# Fitting a minibinder to a monooxygenase family protein

A glutamate sat on a strand of the target, a charged side chain at a site rich in valine, leucine and isoleucine. The target was an antibiotic biosynthesis monooxygenase family protein from Sphingomonadaceae, and its partner was a 64-residue minibinder.

Target sequence: MIQELNIVHVDPKGLTEFENAFAKARELLLHCPGCLGAGLLRSIEVAGKYLVRVDWAELSDHVDRYPASAIAPQVRALLAPHIKAIDPGHFQQVAP

Starting binder: SRSLEGLSPEDQAFERLMWLYRATAGLITPEQFLEFFPGYVSDPALAERVQARIRERIRREEAQ

Modelled complex:
């Protein structure tokens, strides 16, 4: 299992809209082969800063299978309009 | 990673950026990635040297 963890910065004028768009995106992501879960965390300190989390069974489920799917363009259409900056990454848990 | 060891700095940056492009395909558009990616390379001269190559590779992939 790996975690896709993305720090995203969203236009402060559309925060509720972004959170609603993520809820729709999450429902789509949960249908992706190898997707084990997804969540959204809001920064306490910085308005418009979020952590987007998607859990994948294997790295290839995210970087190979997901981009080739019909779901990826739909998730992108929901989320990309809100994103002003992104710091992407994949992480493997090495300790609880 | 180890597969990048022995590549030139330009080739290493190119491979890492293409990985990041694919990793962000479900979150941002190709145009947003092209806007953001110079910030992922610590050396601005290196970012400039790979820019045409990254733009062309993404253009080719998006045309498929």
């Amino acid at each position: 299992m790996i975690q896709e963890l993305n720090i995203v910065h969203v236009d402060p004028k559309g925060l509720t809209e972004f959170e609603n768009a993520f809820a729709k995106a999450r429902e789509l992501l949960l249908h992706c082969p190898g997707c084990l879960g997804a969540g959204l965390l809001r920064s306490i300190e910085v308005a418009g800063k979020y952590l987007v989390r998607v859990d994948w069974a294997e790295l290839s489920d995210h970087v190979d299978r997901y981009p080739a799917s019909a779901i990826a363009p739909q998730v992108r259409a929901l989320l990309a309009p809100h994103i002003k900056a992104i710091d992407p990454g994949h992480f493997q848990q090495v300790a609880p | 990673s180890r597969s990048l060891e022995g590549l030139s700095p330009e080739d290493q940056a190119f491979e890492r950026l293409m990985w990041l492009y694919r990793a962000t395909a479900g979150l941002i558009t190709p145009e947003q990635f092209l806007e953001f990616f110079p910030g992922y390379v610590s050396d601005p001269a290196l970012a400039e040297r790979v820019q045409a190559r990254i733009r062309e590779r993404i253009r080719r992939e998006e045309a498929q």

All structures and binding effects here were computed predictions, not measurements.

Initially, the binder's first helix rested against target Leu59, Val63 and Pro88. The following loop formed backbone hydrogen bonds with target Arg76 and Ala80, and the second helix lay along the strand bearing target Ile86. At each step, a script made substitutions in the baseline, the best design so far.

## Step 1: Trp19 to Leu, Arg22 to His, Leu27 to Trp

This variant was predicted to bind more strongly than the start and became the baseline. In the binder's loop, Leu27 had touched target Asn6 and Ile86. The larger Trp27 reached target Phe22, Val52, Leu79, Ile83 and Ile86 and hydrogen-bonded to Glu4, plausibly because indole combines a broad hydrophobic face with an NH donor.

In the first helix, Leu19 kept target Val63 but lost Leu59, while position 22 stayed peripheral. No substitution was tested alone.

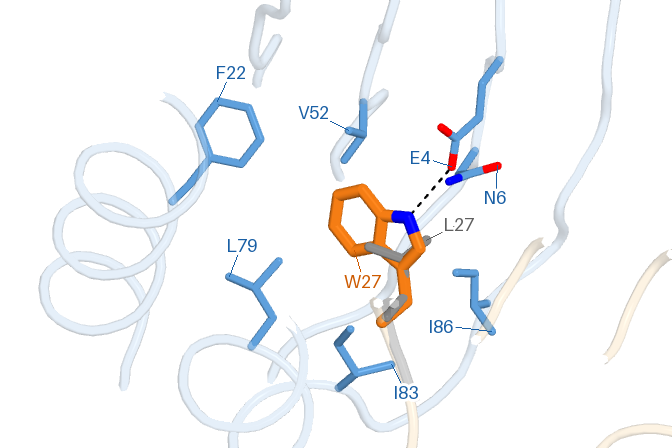
Leu27 to Trp, with the old side chain gray, the new one orange, and target residues including Glu4, Val52 and Leu79 blue. The close-ups each come from a single predicted structure, whose polar contacts are dashed; only those that persist from model to model count as bonds in the text.

## Step 2: Ala23 to Asn, Gly26 to Val, Gln32 to Val

These substitutions greatly weakened predicted binding and were dropped. Binder Ala23 and Gly26 had made backbone hydrogen bonds to target His62 and Arg76, and Gln32 had bonded to the backbone of target Ala80 and Ile83. No reliable pose emerged, so crowding around the loop was only a possible cause.

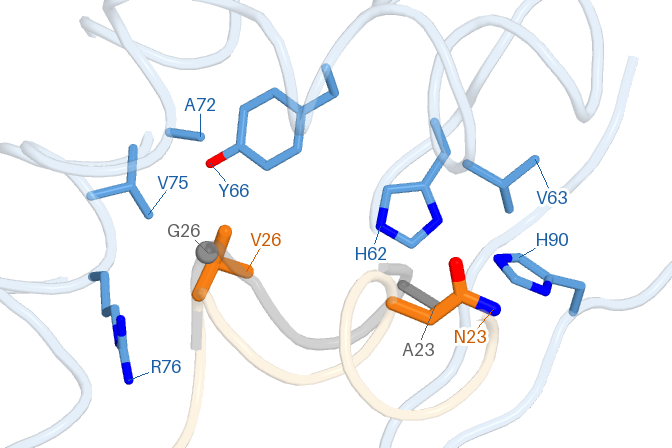
Gly26 to Val and Ala23 to Asn, near target His62 and Arg76.

## Step 3: Thr24 to Val, Gln32 to Val

This pair was classed as sharply reducing predicted affinity and was discarded. Binder Thr24 had rested on target Pro88. Valine removed its hydroxyl and, at 32, the amide that had bonded to the target backbone. Those polar groups may have mattered, but the variant's placement was uncertain.

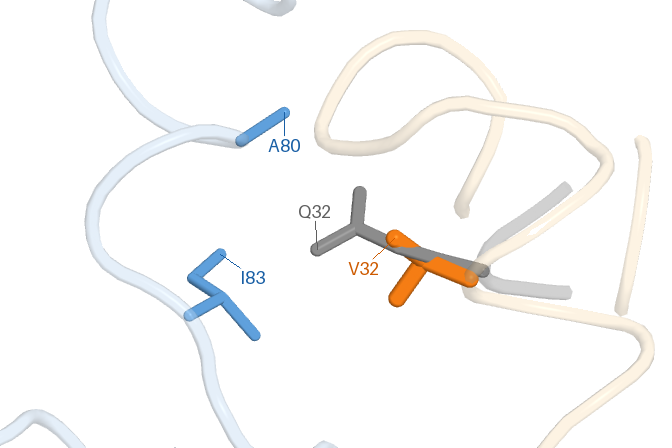
Gln32 to Val, overlaid on the earlier pose beside target Ala80 and Ile83.

## Step 4: Ala25 to Phe, Ile28 to Ala

Against the baseline, this variant ranked far lower for predicted binding and was rejected. The binder's loop gained bulk where its backbone had bonded to target Arg76, and lost the side chain that had covered target Ile83 and Ile86. Either could have hurt, and no dependable pose distinguished them.

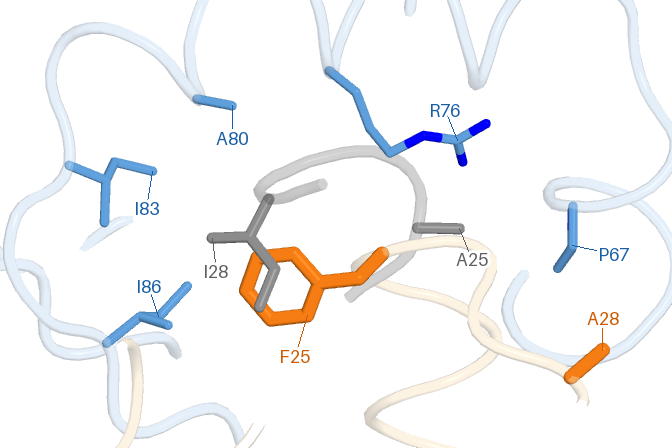
Ala25 to Phe and Ile28 to Ala, near target Arg76, Ile83 and Ile86.

## Step 5: Gln32 to Leu, Phe36 to Leu

These second-helix substitutions impaired modelled binding and were not kept. Binder Leu32 touched target Lys84 but could not reproduce glutamine's hydrogen bonds. Binder Phe36 had spanned target Lys84, Ala85 and Ile86, whereas leucine reached only Ala85. Despite new packing elsewhere, binder Trp27 also lost its backbone bond to target Ala80.

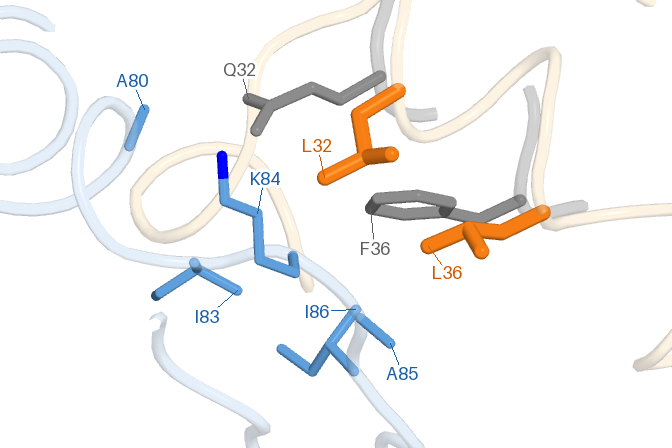
Phe36 to Leu and Gln32 to Leu, near target Ala80, Lys84 and Ala85.

## Step 6: Thr24 to Ser, Ala25 to Asn

In the modelled complex, this variant bound more favorably and became the baseline. Binder Asn25 hydrogen-bonded to target Glu4 and His62, suitable partners for an amide that both donates and accepts. Binder Ser24 touched target Ile86 as well as Pro88.

The binder also shifted. Its Ala23 settled against target Pro88 and Gly89, trading a backbone bond to His62 for one to Asn6. The bonds from binder Gly26 to target Arg76 and binder Trp27 to target Glu4 disappeared, apparently an affordable exchange.

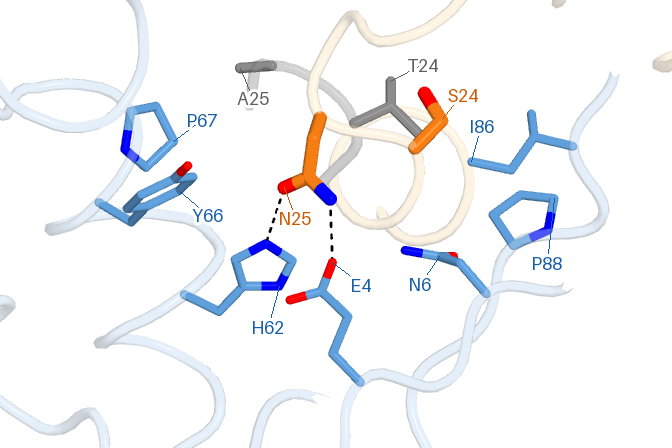
Ala25 to Asn and Thr24 to Ser, near target Glu4, His62 and Pro88.

## Step 7: Ile28 to Met, Tyr40 to Leu

This variant was predicted to bind much less strongly, so the baseline stood. Binder Ile28 had leaned on target Ile86, while binder Tyr40 only grazed target Asp87. Flexible methionine may have supported the loop less well, though no trustworthy pose showed this.

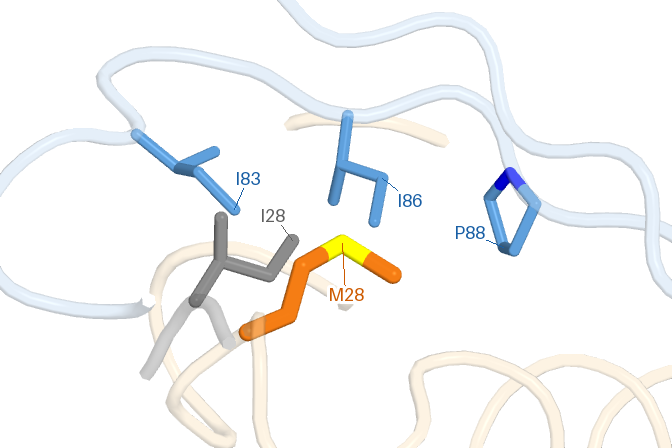
Ile28 to Met, near target Ile83, Ile86 and Pro88.

## Step 8: Asn25 to Pro, Trp27 to Leu, Phe36 to Arg

Together these greatly weakened predicted binding and were dropped. Proline removed the amide that had bonded to target Glu4 and His62. Leucine replaced the ring nestled among target Val52, Val75, Arg76, Leu79 and Ile83, and arginine added charge near target Asp87. The loop losses seemed likely causes, but the pose was unresolved.

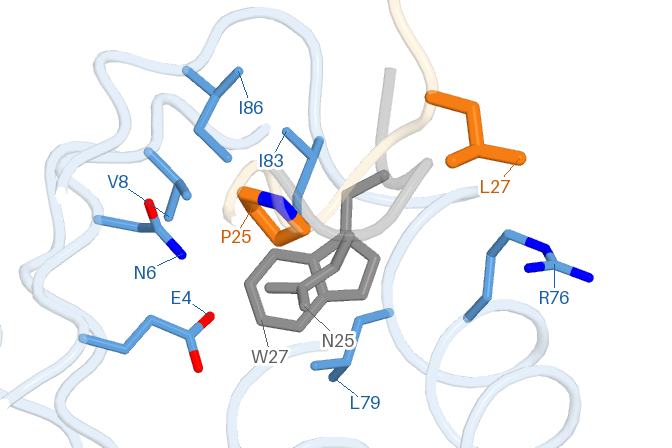
Trp27 to Leu and Asn25 to Pro, overlaid on the earlier pose near target Glu4, Leu79 and Ile83.

## Step 9: Ser24 to Leu, Trp27 to Tyr

The prediction classed this pair as affinity-reducing, and it was set aside. Binder Leu24 still touched target Ile86 and Pro88. Binder Tyr27 hydrogen-bonded to target Glu4, Asn6 and Ala80 but left Val75 and Arg76. As the pose moved, binder Ala23 lost target Asn6, Pro88 and Gly89. The new bonds apparently did not compensate.

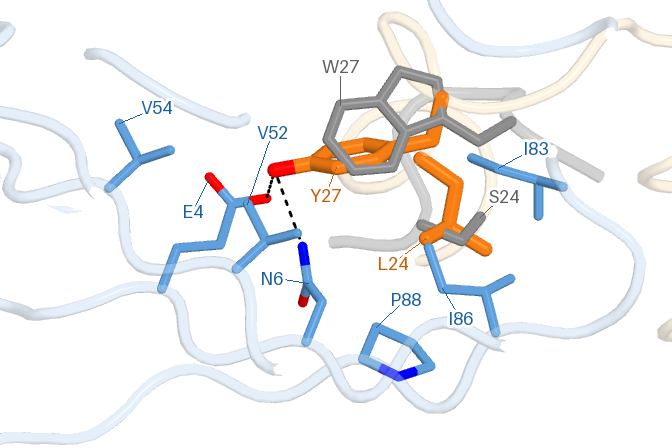
Trp27 to Tyr and Ser24 to Leu, near target Glu4, Asn6 and Ile86.

## Step 10: Leu19 to Arg, Ala23 to Phe

This variant ranked far below the baseline for predicted binding and was rejected. Binder Leu19 had been peripheral, but Ala23 had fitted against target Pro88, Gly89 and His90. A phenyl ring probably lacked room there, although the complex could not be modelled reliably.

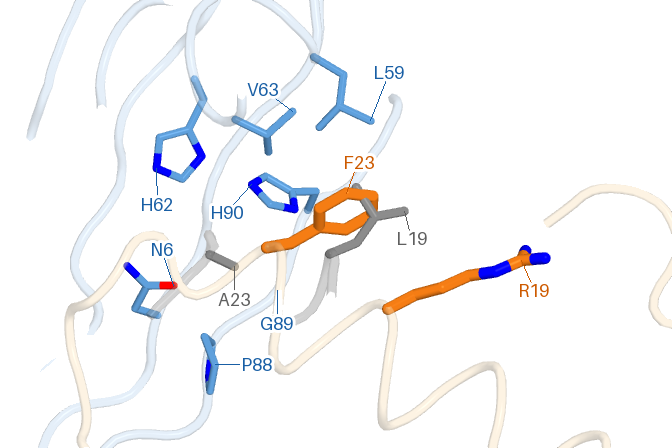
Ala23 to Phe and Leu19 to Arg, near target Leu59, Pro88 and His90.

## Step 11: Gln51 to Arg, Ile54 to Val

This pair was worth a look because it improved predicted binding, and it was carried forward. Both positions lay in the binder's third helix, without persistent target contact before or after. The contacts did not explain the gain.

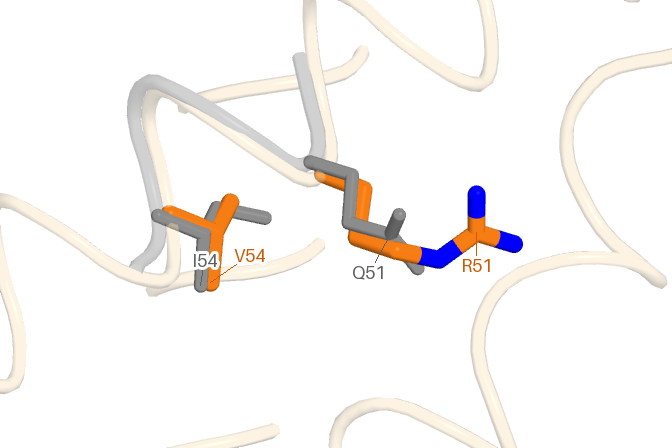
Gln51 to Arg and Ile54 to Val, with no target residue close enough to draw.

## Step 12: Ser24 to Ala, Trp27 to Lys

In the model, this variant bound far less favorably and was discarded. Binder Lys27 formed a salt bridge with target Glu4 but kept only Leu79 among tryptophan's packing partners. Binder Asn25 abandoned target Glu4 and His62 for Arg76, and binder Ala24 lost target Ile86. Pairing charges seemed a poor substitute for the earlier fit.

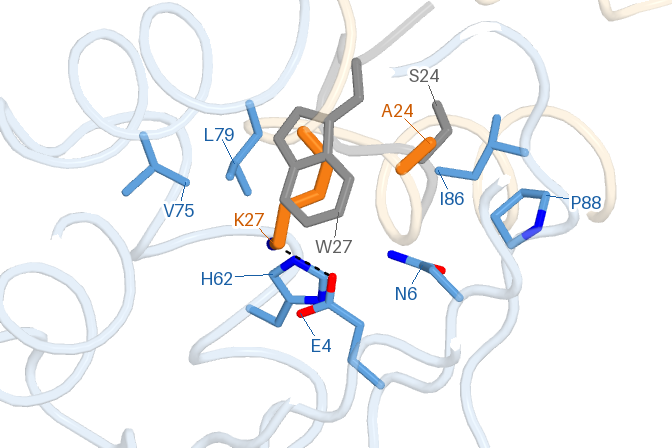
Trp27 to Lys and Ser24 to Ala, near target Glu4, Leu79 and Pro88.

## Step 13: Leu19 to Phe, Phe36 to Tyr

This variant was predicted to bind much less strongly and was not kept. Binder Leu19 had only brushed target Leu59, Val63 and His90, and binder Phe36 by then lacked a stable contact. With no credible pose for the variant, these sparse contacts left the loss unexplained.

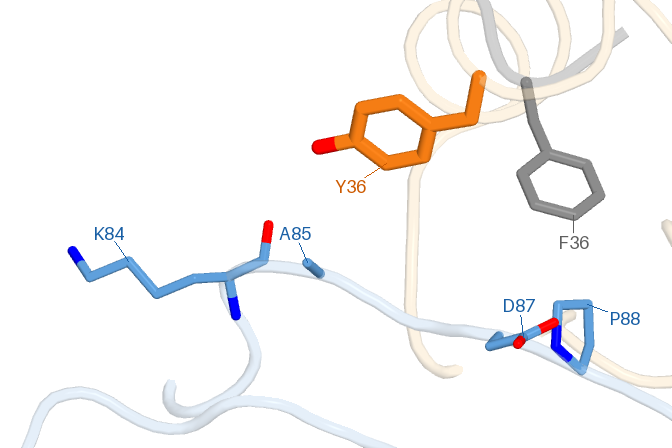
Phe36 to Tyr, overlaid on the earlier pose near target Lys84, Asp87 and Pro88.

## Step 14: Leu20 to Ala, Asn25 to Leu

These substitutions severely weakened predicted binding and were dropped. Alanine shortened a binder side chain that had touched target Pro88, while leucine offered target Glu4 and His62 no side-chain hydrogen bonds. Both were plausible costs, though the binder's position was uncertain.

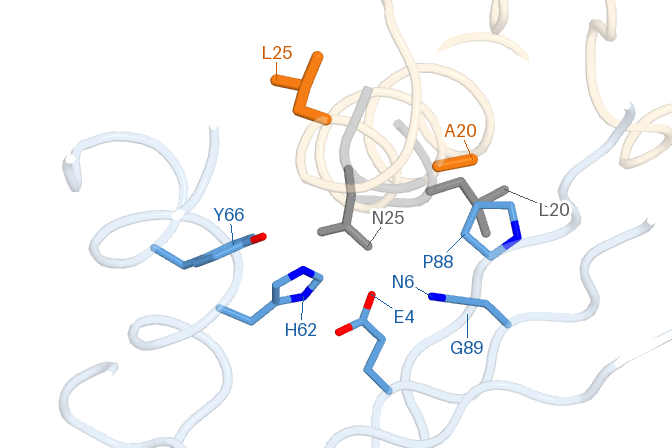
Asn25 to Leu and Leu20 to Ala, near target Glu4, His62 and Pro88.

## Step 15: Phe36 to Met, Phe37 to Leu

The prediction classed this pair as affinity-enhancing, and it joined the baseline. Binder Met36 lay against target Ile86 and Pro88, where phenylalanine had held no lasting contact, perhaps because a flexible chain followed the strand better. Binder Gln32 gained a hydrogen bond to the backbone of target Lys84. Binder Leu37 stayed off the interface, though it could have contributed indirectly.

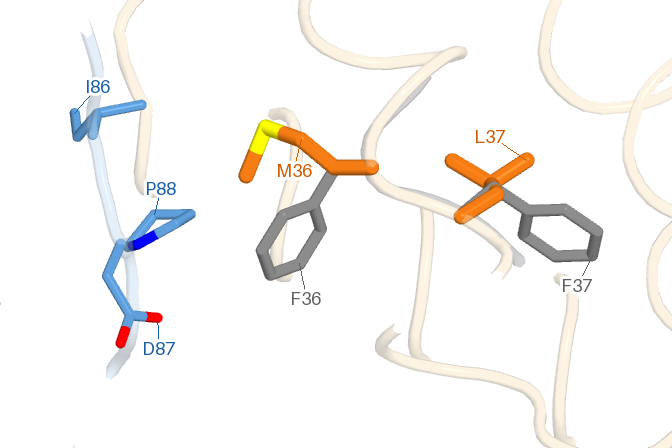
Phe36 to Met and Phe37 to Leu, with target Ile86, Asp87 and Pro88.

## Step 16: Trp27 to Ile, Gln32 to Tyr, Tyr40 to Leu

Against the baseline, this variant ranked far lower for predicted binding and was rejected. Binder Ile27 touched target Ala80, Ile83 and Ile86, seemingly too short to reach Val52, Val75 and Leu79. Binder Tyr32 lost the bond to target Lys84, and binder Leu40 made no regular contact.

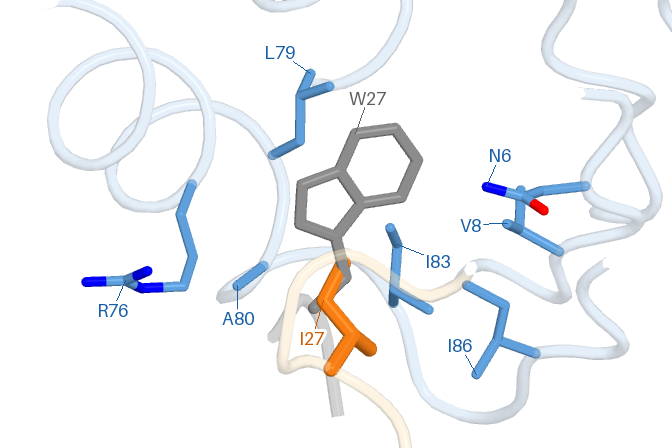
Trp27 to Ile, near target Leu79, Ala80, Ile83 and Ile86.

## Step 17: Ala23 to Val, Ile28 to Val

These modest substitutions badly impaired modelled binding and were discarded. Valine added branching where binder Ala23 had met target Pro88, Gly89 and His90, and trimmed binder Ile28 beside target Ile86. Crowding at 23 would fit step 10, but no convincing pose confirmed it.

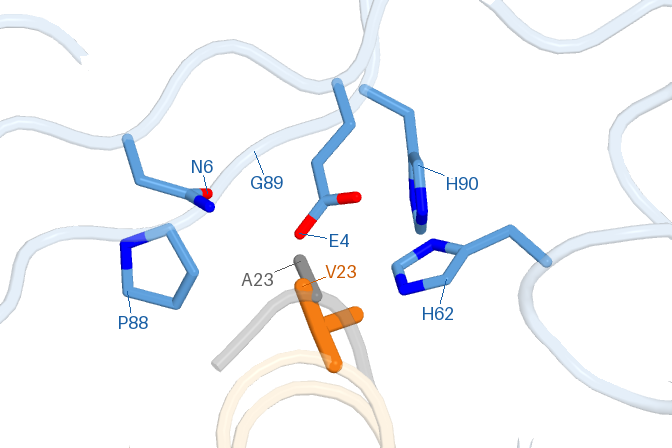
Ala23 to Val, near target Asn6, Pro88, Gly89 and His90.

## Step 18: Leu19 to Gln, Leu20 to Phe

In the computed complex, this variant bound far less favorably, and the baseline stood. Both binder leucines had been marginal contacts; Gln19 disengaged and Phe20 merely skimmed target Pro88. The damage may have come from a shift that separated binder His22 from target Val63 and binder Ala23 from target Asn6 and Gly89.

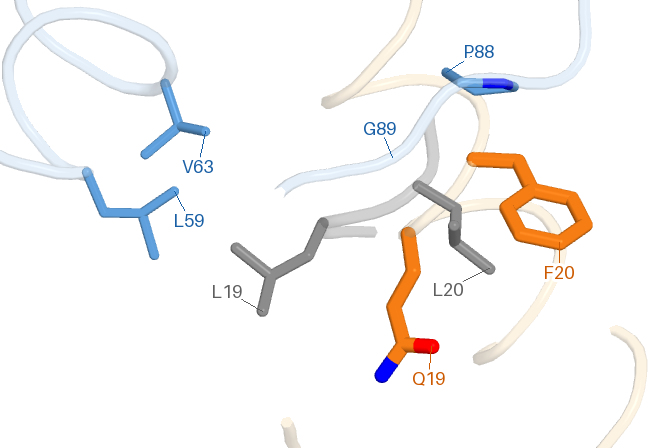
Leu20 to Phe and Leu19 to Gln, near target Leu59, Val63 and Pro88.

## Step 19: Leu19 to Ile, Asn25 to Ser

This variant was predicted to bind much less strongly and was dropped. Binder Ser25, perhaps too short to bridge target Glu4 and His62, made a backbone bond to Arg76 instead. Binder Ile19 had no consistent contact. The pose slid as in step 18, and a restored bond from binder Trp27 to target Glu4 did not rescue it.

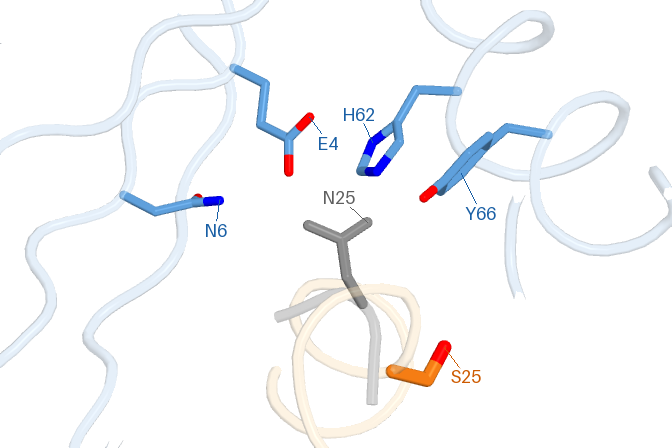
Asn25 to Ser, near target Glu4, Asn6, His62 and Tyr66.

## The resulting design

The best design came from step 15 and ranked far above the start for predicted binding, with a confidently modelled interface. It carried the new residues Leu19, His22, Ser24, Asn25, Trp27, Met36, Leu37, Arg51 and Val54.

Final binder: SRSLEGLSPEDQAFERLMLLYHASNGWITPEQFLEMLPGYVSDPALAERVRARVRERIRREEAQ

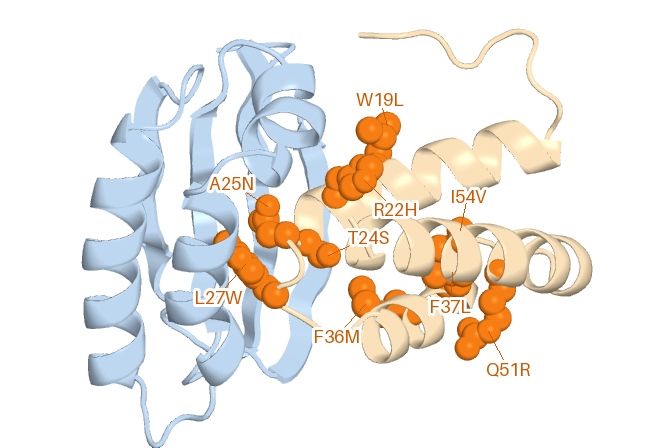
The whole final complex, with the target pale blue, the binder pale orange and side chains that differ from the start as orange spheres.

## What this target wanted

Because substitutions came in groups, individual preferences remained inferences. In the binder's loop, the predictions favored a large aromatic, Trp27, among target Val52, Val75, Leu79 and Ile83, and an amide, Asn25, bridging target Glu4 and His62. In the first helix, they favored small residues, Ala23 and Ser24, against the target strand from Ile86 to His90, with binder His22 on target Val63. The binder's hydrophobic Ile28 and Met36 covered target Ile86, while its polar Gln32 held the backbone of target Lys84.

The predictions disfavored variants that enlarged binder position 23, removed the amide at 25 or 32, or replaced Trp27 or Ile28. They also argued against gaining a bond to target Glu4 at the expense of the surrounding fit.